The starting design is a 69-residue minibinder, and its target is an inorganic diphosphatase.

Target sequence: MSGFSTEERAAPFSLEYRVFLKNEKGQYISPFHDIPIYADKDVFHMVVEVPRWSNAKMEIATKDPLNPIKQDVKKGKLRYVANLFPYKGYIWNYGAIPQTWEDPGHNDKHTGCCGDNDPIDVCEIGSKVCARGEIIGVKVLGILAMIDEGETDWKVIAINVDDPDAANYNVCNSVVIL

Starting binder: DDDDYEVRIIIIIDDDDDDPVRANFRVDKDERDNFFRILILILKYAFKNGEYPELDDFLERLDDDFRRR

This is the structural model for those sequences.
Amino acid sequence: MSGFSTEERAAPFSLEYRVFLKNEKGQYISPFHDIPIYADKDVFHMVVEVPRWSNAKMEIATKDPLNPIKQDVKKGKLRYVANLFPYKGYIWNYGAIPQTWEDPGHNDKHTGCCGDNDPIDVCEIGSKVCARGEIIGVKVLGILAMIDEGETDWKVIAINVDDPDAANYNVCNSVVIL
Amino acid sequence: DDDDYEVRIIIIIDDDDDDPVRANFRVDKDERDNFFRILILILKYAFKNGEYPELDDFLERLDDDFRRR
């Protein structure tokens, strides 16, 4: 659908593992500079970081050249999210909207708190098990704000436009995430 | 003292409305991931059926169940 592709380097579940993003011409791209926020009217692009049913905490590497996806490291160890019986890892495809940042210098009118300076997170609730680095089009269903230690962490709840049930969801057409 | 282990979850459904907040939870940090998973399952139902008033009732029952632990 998107014309984007990926290139994996090194072994999965290693410190060196990277998933690079590429455009239709096979050129390496950055999700922060080279993937537009919108795929179509009222359809956002989403870069999948952590596929449904997986627990390796993959993230866009914000400080690396070309911003590939790599596994997060905490206290020198590869990070995993908890499995929640009976499910493995996340029960949604998890990722980010390209070119977005939660502005720490702006207090949100709904929460009264500033942003946490990270890309806006998306929980995509359709049935497809997406791939790491896959770029999909999503429609927003709603927004969830988590406030932890005075910072707002937005979670966009969205549906893959290619999901067989997509037409049956009540989408939110007025969300401005920037 | 107990506020350090709690997070707040605010649900905003119907975006540009003057009344944008549908529910507001205080959840213990060690219950957060389980609460969030259950919340998303409930929200998936609500988004598909357009039953937002009943969503508030479900969220209240969910909140009560987690606080009894």

The binder lays its first strand alongside a target strand, with R8, I10 and I12 making backbone hydrogen bonds to target I147, A145 and I143. Its first helix covers a largely hydrophobic patch that includes target L84, I91, W92, L144 and I157. All structures and outcomes here are computed, not measured. Each mutant is compared with the working design, the best one so far, and changes always refer to binder residues.

## Mutant 1: R32V/K44Y

R32 rests on target M146, while K44 hydrogen-bonds to the backbone of target I125 and touches target Y169. Predicted binding is judged equivalent, so the starting design stays. V32 has no steady contact, but Y44 hydrogen-bonds to target R52 and meets I91, W92 and I125. Gains and losses may cancel.

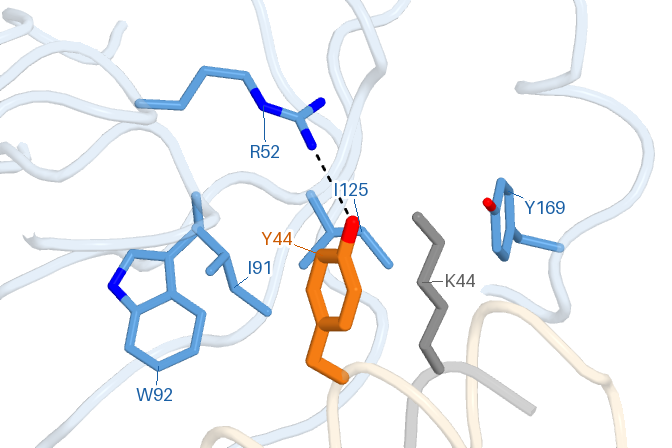
K44Y near target R52, I91, W92, I125 and Y169, with the old side chain gray, the new one orange and target residues blue. Throughout, dashed lines are the polar contacts of just the one model drawn; a bond that most other predictions lack is treated as absent in the text.

## Mutant 2: R8Q/I40L

R8 pairs with target I147, and I40 sits against target W92 and I157. Here's the takeaway: predicted binding deteriorates. The mutant cannot be placed reliably on the target. Leucine branches differently from isoleucine and may fit this patch poorly, though R8Q could also be responsible.

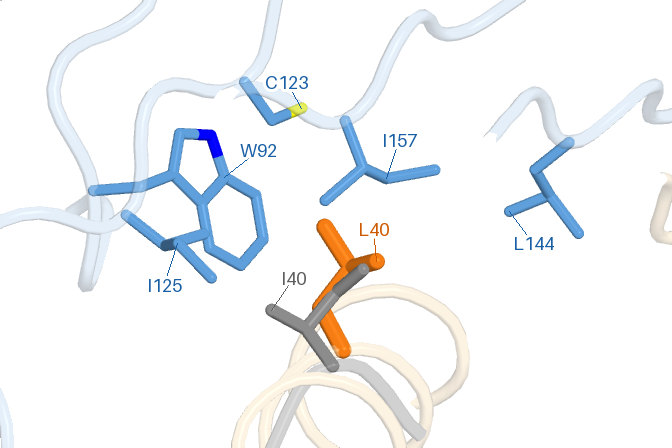
I40L beside target W92, I125 and I157.

## Mutant 3: I9F/D15P/R37I

I9 touches target M146, D15 contacts target S174 and V175, and R37 leans on target L84. With these changes in place, modelled binding is stronger, and this becomes the working design.

F9 spans target L144 and M146, and I37 reaches target L84, Y87 and I91. P15 keeps target V175 but gives up a hydrogen bond to S174. Broader hydrophobic coverage is a plausible reason, although no single change can take the credit.

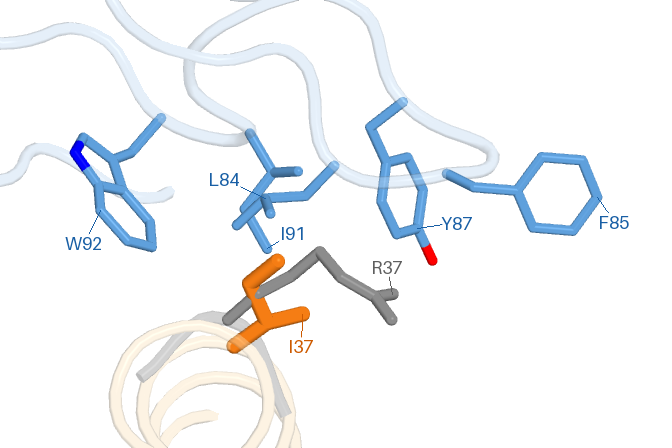
R37I among target L84, Y87, I91 and W92.

## Mutant 4: D4K

D4, in a loop, only grazes target E149. Set against the working design, the mutant is indistinguishable in predicted binding and is not kept. K4 is just as peripheral, probably too loosely placed for the opposite charges to matter.

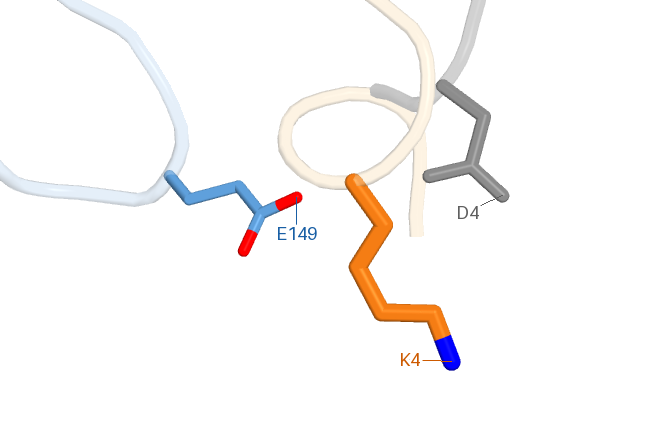
D4K near target E149.

## Mutant 5: I12F/F36H/Y52H

I12 pairs with target I143 and touches H110 and W154. F36 nestles among target W92, L144, M146 and K155, while binder Y52 brushes target N170. What this trio does is sharply reduce predicted binding. No dependable arrangement emerges. Polar histidine may suit the greasy site poorly, or phenylalanine may crowd the strand.

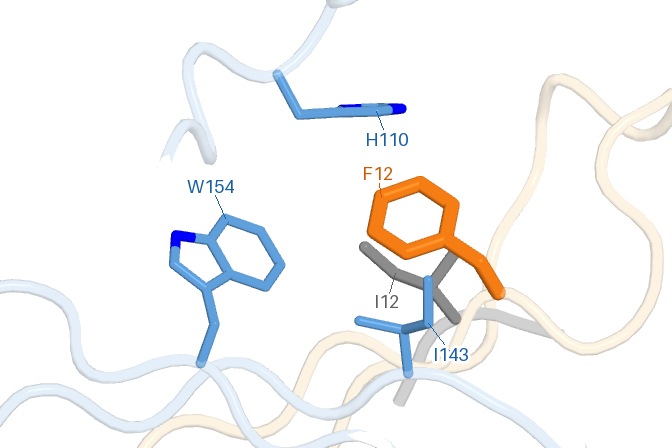
I12F beside target H110, I143 and W154.

## Mutant 6: D2E/L41R/F47I

D2 has no steady contact, L41 touches target I91, and F47 lies against target L141, I157 and Y169. Binding is judged worse in the prediction, which leaves the binder's position uncertain. Putting a charge beside target I91 and removing an aromatic ring could each disrupt hydrophobic packing.

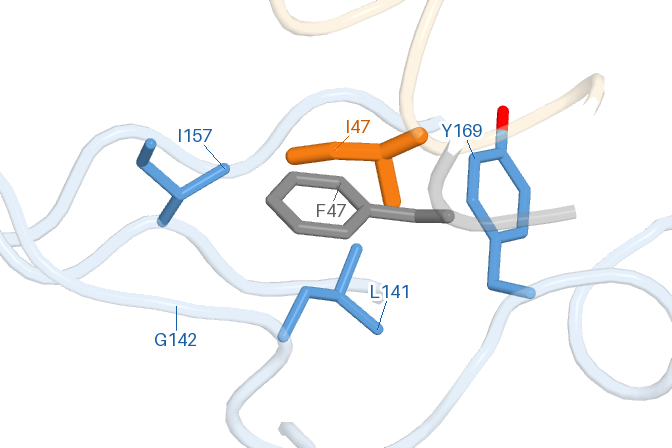
F47I near target L141, I157 and Y169.

## Mutant 7: F36Y

This change adds just a hydroxyl to the ring lying among target W92, L144, M146 and K155. The takeaway is that expected binding deteriorates. Y36 keeps these neighbors except M146, and binder I37 loses target Y87. The site seems to prefer a nonpolar ring, perhaps because burying a hydroxyl is costly.

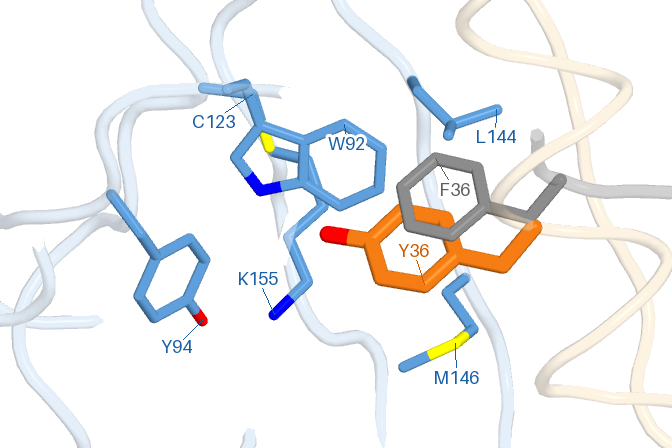
F36Y among target W92, L144, M146 and K155.

## Mutant 8: D33R/I40L/K48E

D33 touches target L84, I40 meets target W92 and I157, and K48 forms a salt bridge with target D165. With these changes, predicted binding is far weaker, and the model finds no convincing placement. K48E would turn an attraction into a repulsion, and I40L is again a suspect, but the effects cannot be separated.

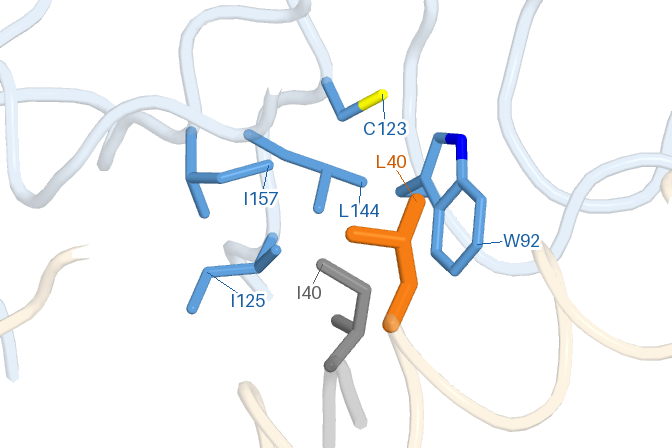
I40L with target W92, I125 and I157 nearby.

## Mutant 9: D17E/F36Y/K44Y

D17 makes no lasting contact, F36 occupies the patch around target W92, and K44 bonds to the backbone of target I125. Against the working design, predicted binding is far inferior, with no trustworthy geometry. F36Y was unfavorable alone and likely contributes, though the other changes may deepen the loss.

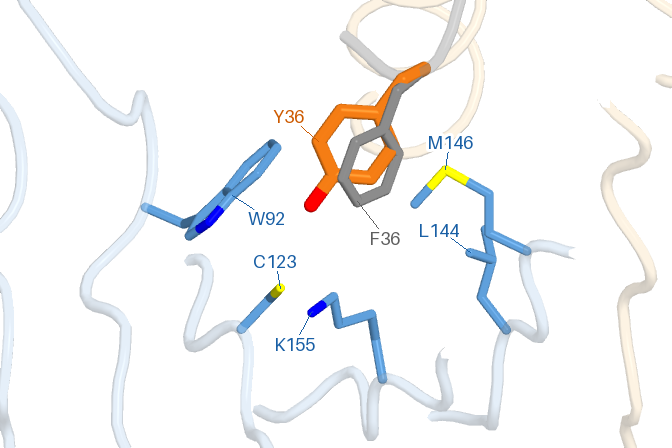
F36Y near target W92, L144 and M146, with the mutant laid onto the earlier design's pose.

## Mutant 10: D16E/I40L/Y52F

D16 skims target H110 and S174, I40 contacts target W92 and I157, and binder Y52 grazes target N170. The effect, basically, is to reduce modelled binding, and the complex is again poorly defined. All three mutants containing I40L have fared badly, which suggests that side-chain shape matters here, although the change is never tested alone.

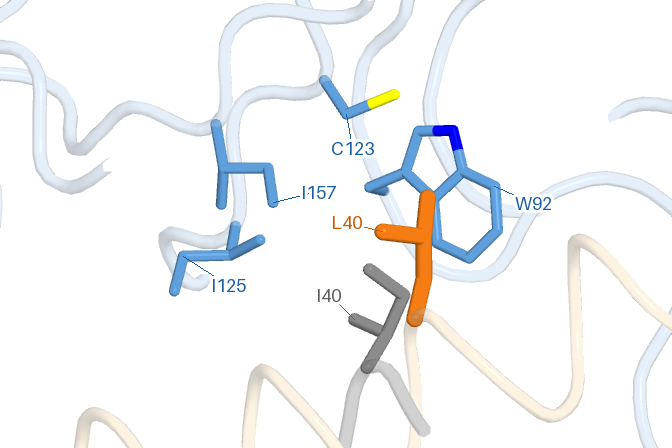
I40L next to target W92, C123, I125 and I157.

## Mutant 11: R32S/L43F

R32 rests on target M146, and L43 just reaches target L144. The mutant's predicted binding is judged worse. S32 loses its hold on the target, while F43 finds target I157. Since R32V also lost that contact without an overall penalty, the bulkier F43 may be the problem, or Y44 may have compensated earlier.

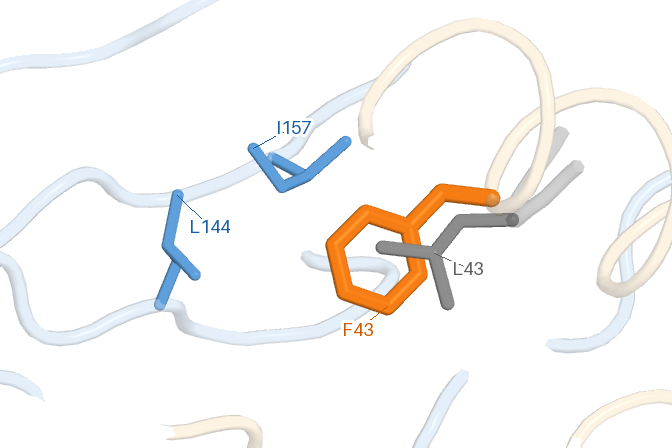
L43F beside target L144 and I157.

## Mutant 12: D16A/I38E

D16 lightly contacts target H110 and S174, and I38 has no steady partner. Here the takeaway is that predicted binding improves, and both changes join the working design.

Neither new residue steadily touches the target, so the contacts do not explain the gain. Glutamate might simply suit an outward-facing helix position better than isoleucine does.

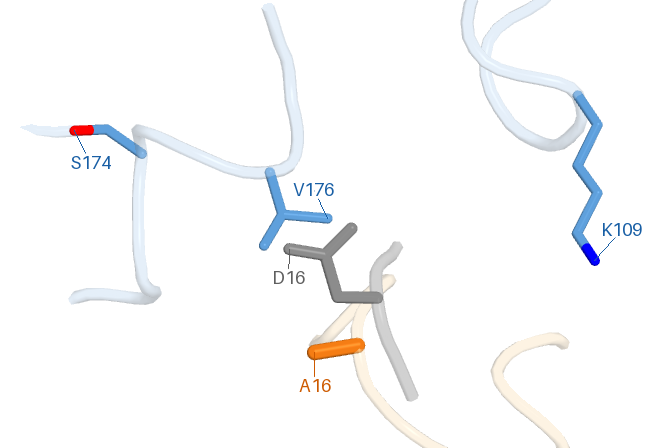
D16A near target K109, S174 and V176.

## Mutant 13: I11L

I11 sits on the binder's strand against target L144. With I11L in place, computed binding is stronger, and the change is carried forward.

L11 touches the same residue. Elsewhere, P15 gains target N170 and I40 gains target I91, while a few other contacts drop away. Leucine's shape may let the strand and helix settle more comfortably.

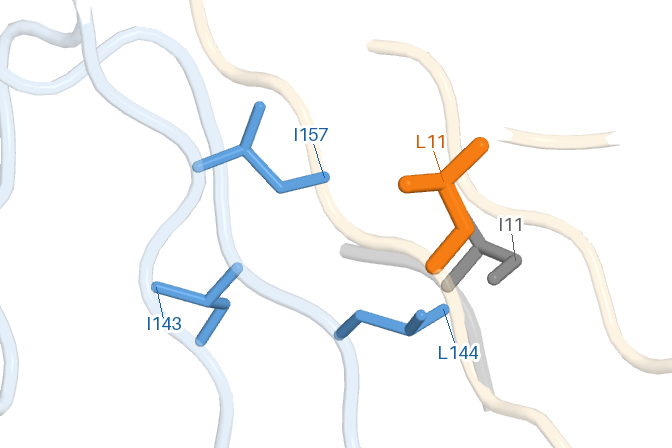
I11L beside target I143, L144 and I157.

## Mutant 14: D33R/G50Q

D33 now only brushes target L84, and G50 skims target N168 and N170. This mutant's predicted binding proves superior, making it the working design.

R33 lies against target L84 and hydrogen-bonds to the backbone of target A82, while Q50 stays marginal. Arginine's long reach is the likelier explanation, though the pair is tested together. The result also suggests that D33R was not what sank mutant 8.

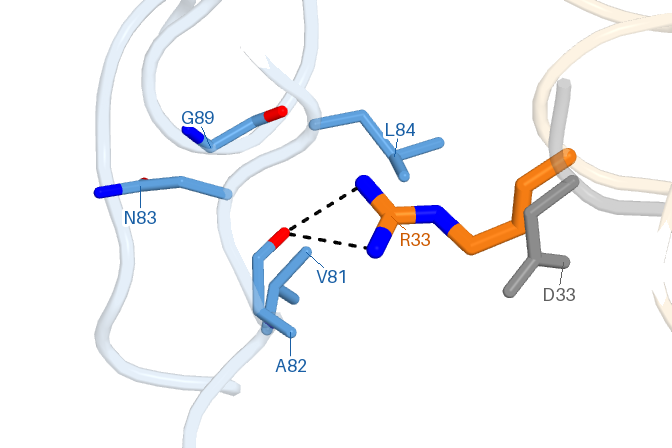
D33R near target V81, A82, N83 and L84.

## Mutant 15: V7I

V7 contacts target M146 and D148 near the start of the strand. What V7I does is greatly reduce predicted binding. I7 has the same neighbors, so the contacts offer no explanation. There may be no room for an extra carbon.

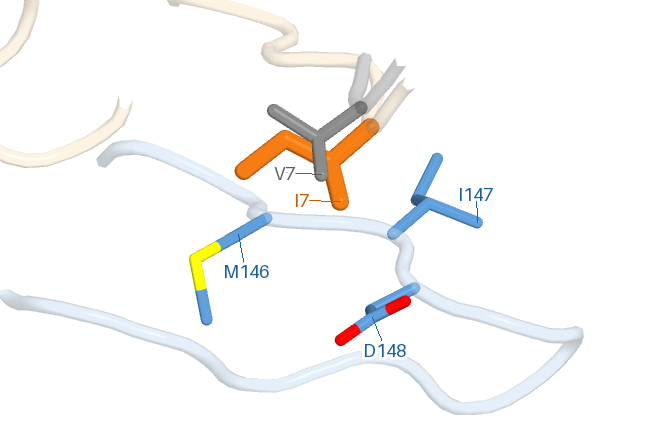
V7I beside target M146, I147 and D148.

## Mutant 16: F9W/L41V

F9 covers target L144 and M146, and L41 touches target I91. Modelled binding is judged worse, so neither change is kept. W9 reaches the same partners, while V41 only grazes target Y87 and I91. Valine may be too short, or tryptophan too bulky.

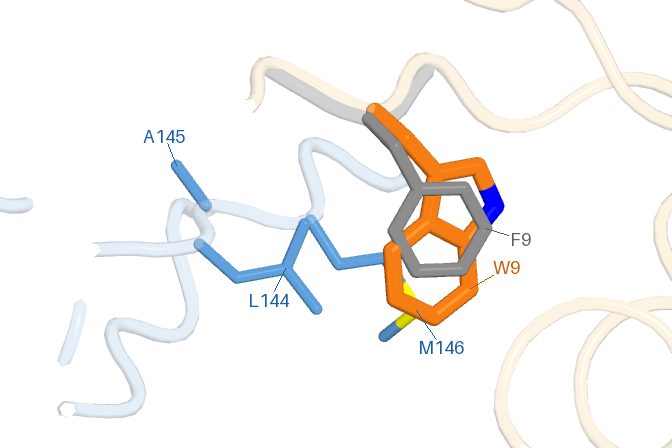
F9W beside target L144, A145 and M146.

## What this target wants

The best design is mutant 14, which carries I9F/I11L/D15P/D16A/D33R/R37I/I38E/G50Q. Its predicted binding is far better than the starting design's, and its interface is modelled with confidence.

Final binder: DDDDYEVRFILIIDPADDDPVRANFRVDKDERRNFFIELILILKYAFKNQEYPELDDFLERLDDDFRRR

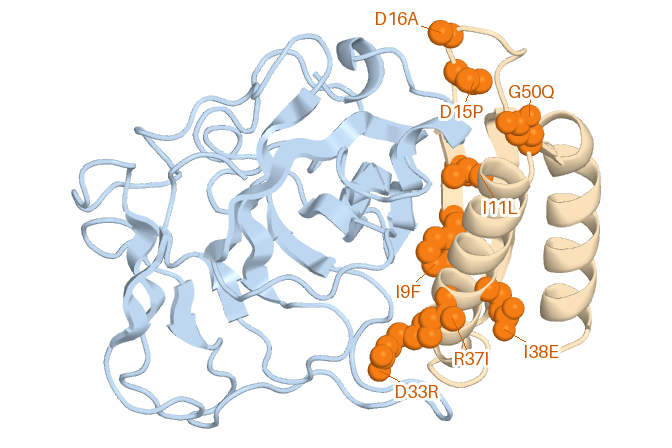
The final complex, with the target pale blue, the binder pale orange and side chains that differ from the start as orange spheres.

The predictions favor a binder strand that pairs with target I143, A145 and I147 through positions 12, 10 and 8. Along it, they prefer valine at 7 and leucine at 11, each over isoleucine, while phenylalanine at 9 covers target L144 and M146.

On the helix, they favor a hydrophobic face: F36 and I40 against target W92, I37 and L41 by target I91, and F47 against target L141 and Y169. Long, positively charged side chains serve around it, with K29 and K48 forming salt bridges to target D148 and D165, and R33 and K44 bonding to the target's backbone.

The clearest things to avoid are isoleucine at 7 and tyrosine at 36, each unfavorable alone. Leucine at 40, histidine at 36, arginine at 41 and glutamate at 48 are suspect, though seen only in combinations. Across this interface, the predictions appear to reward exact shape more than added bulk.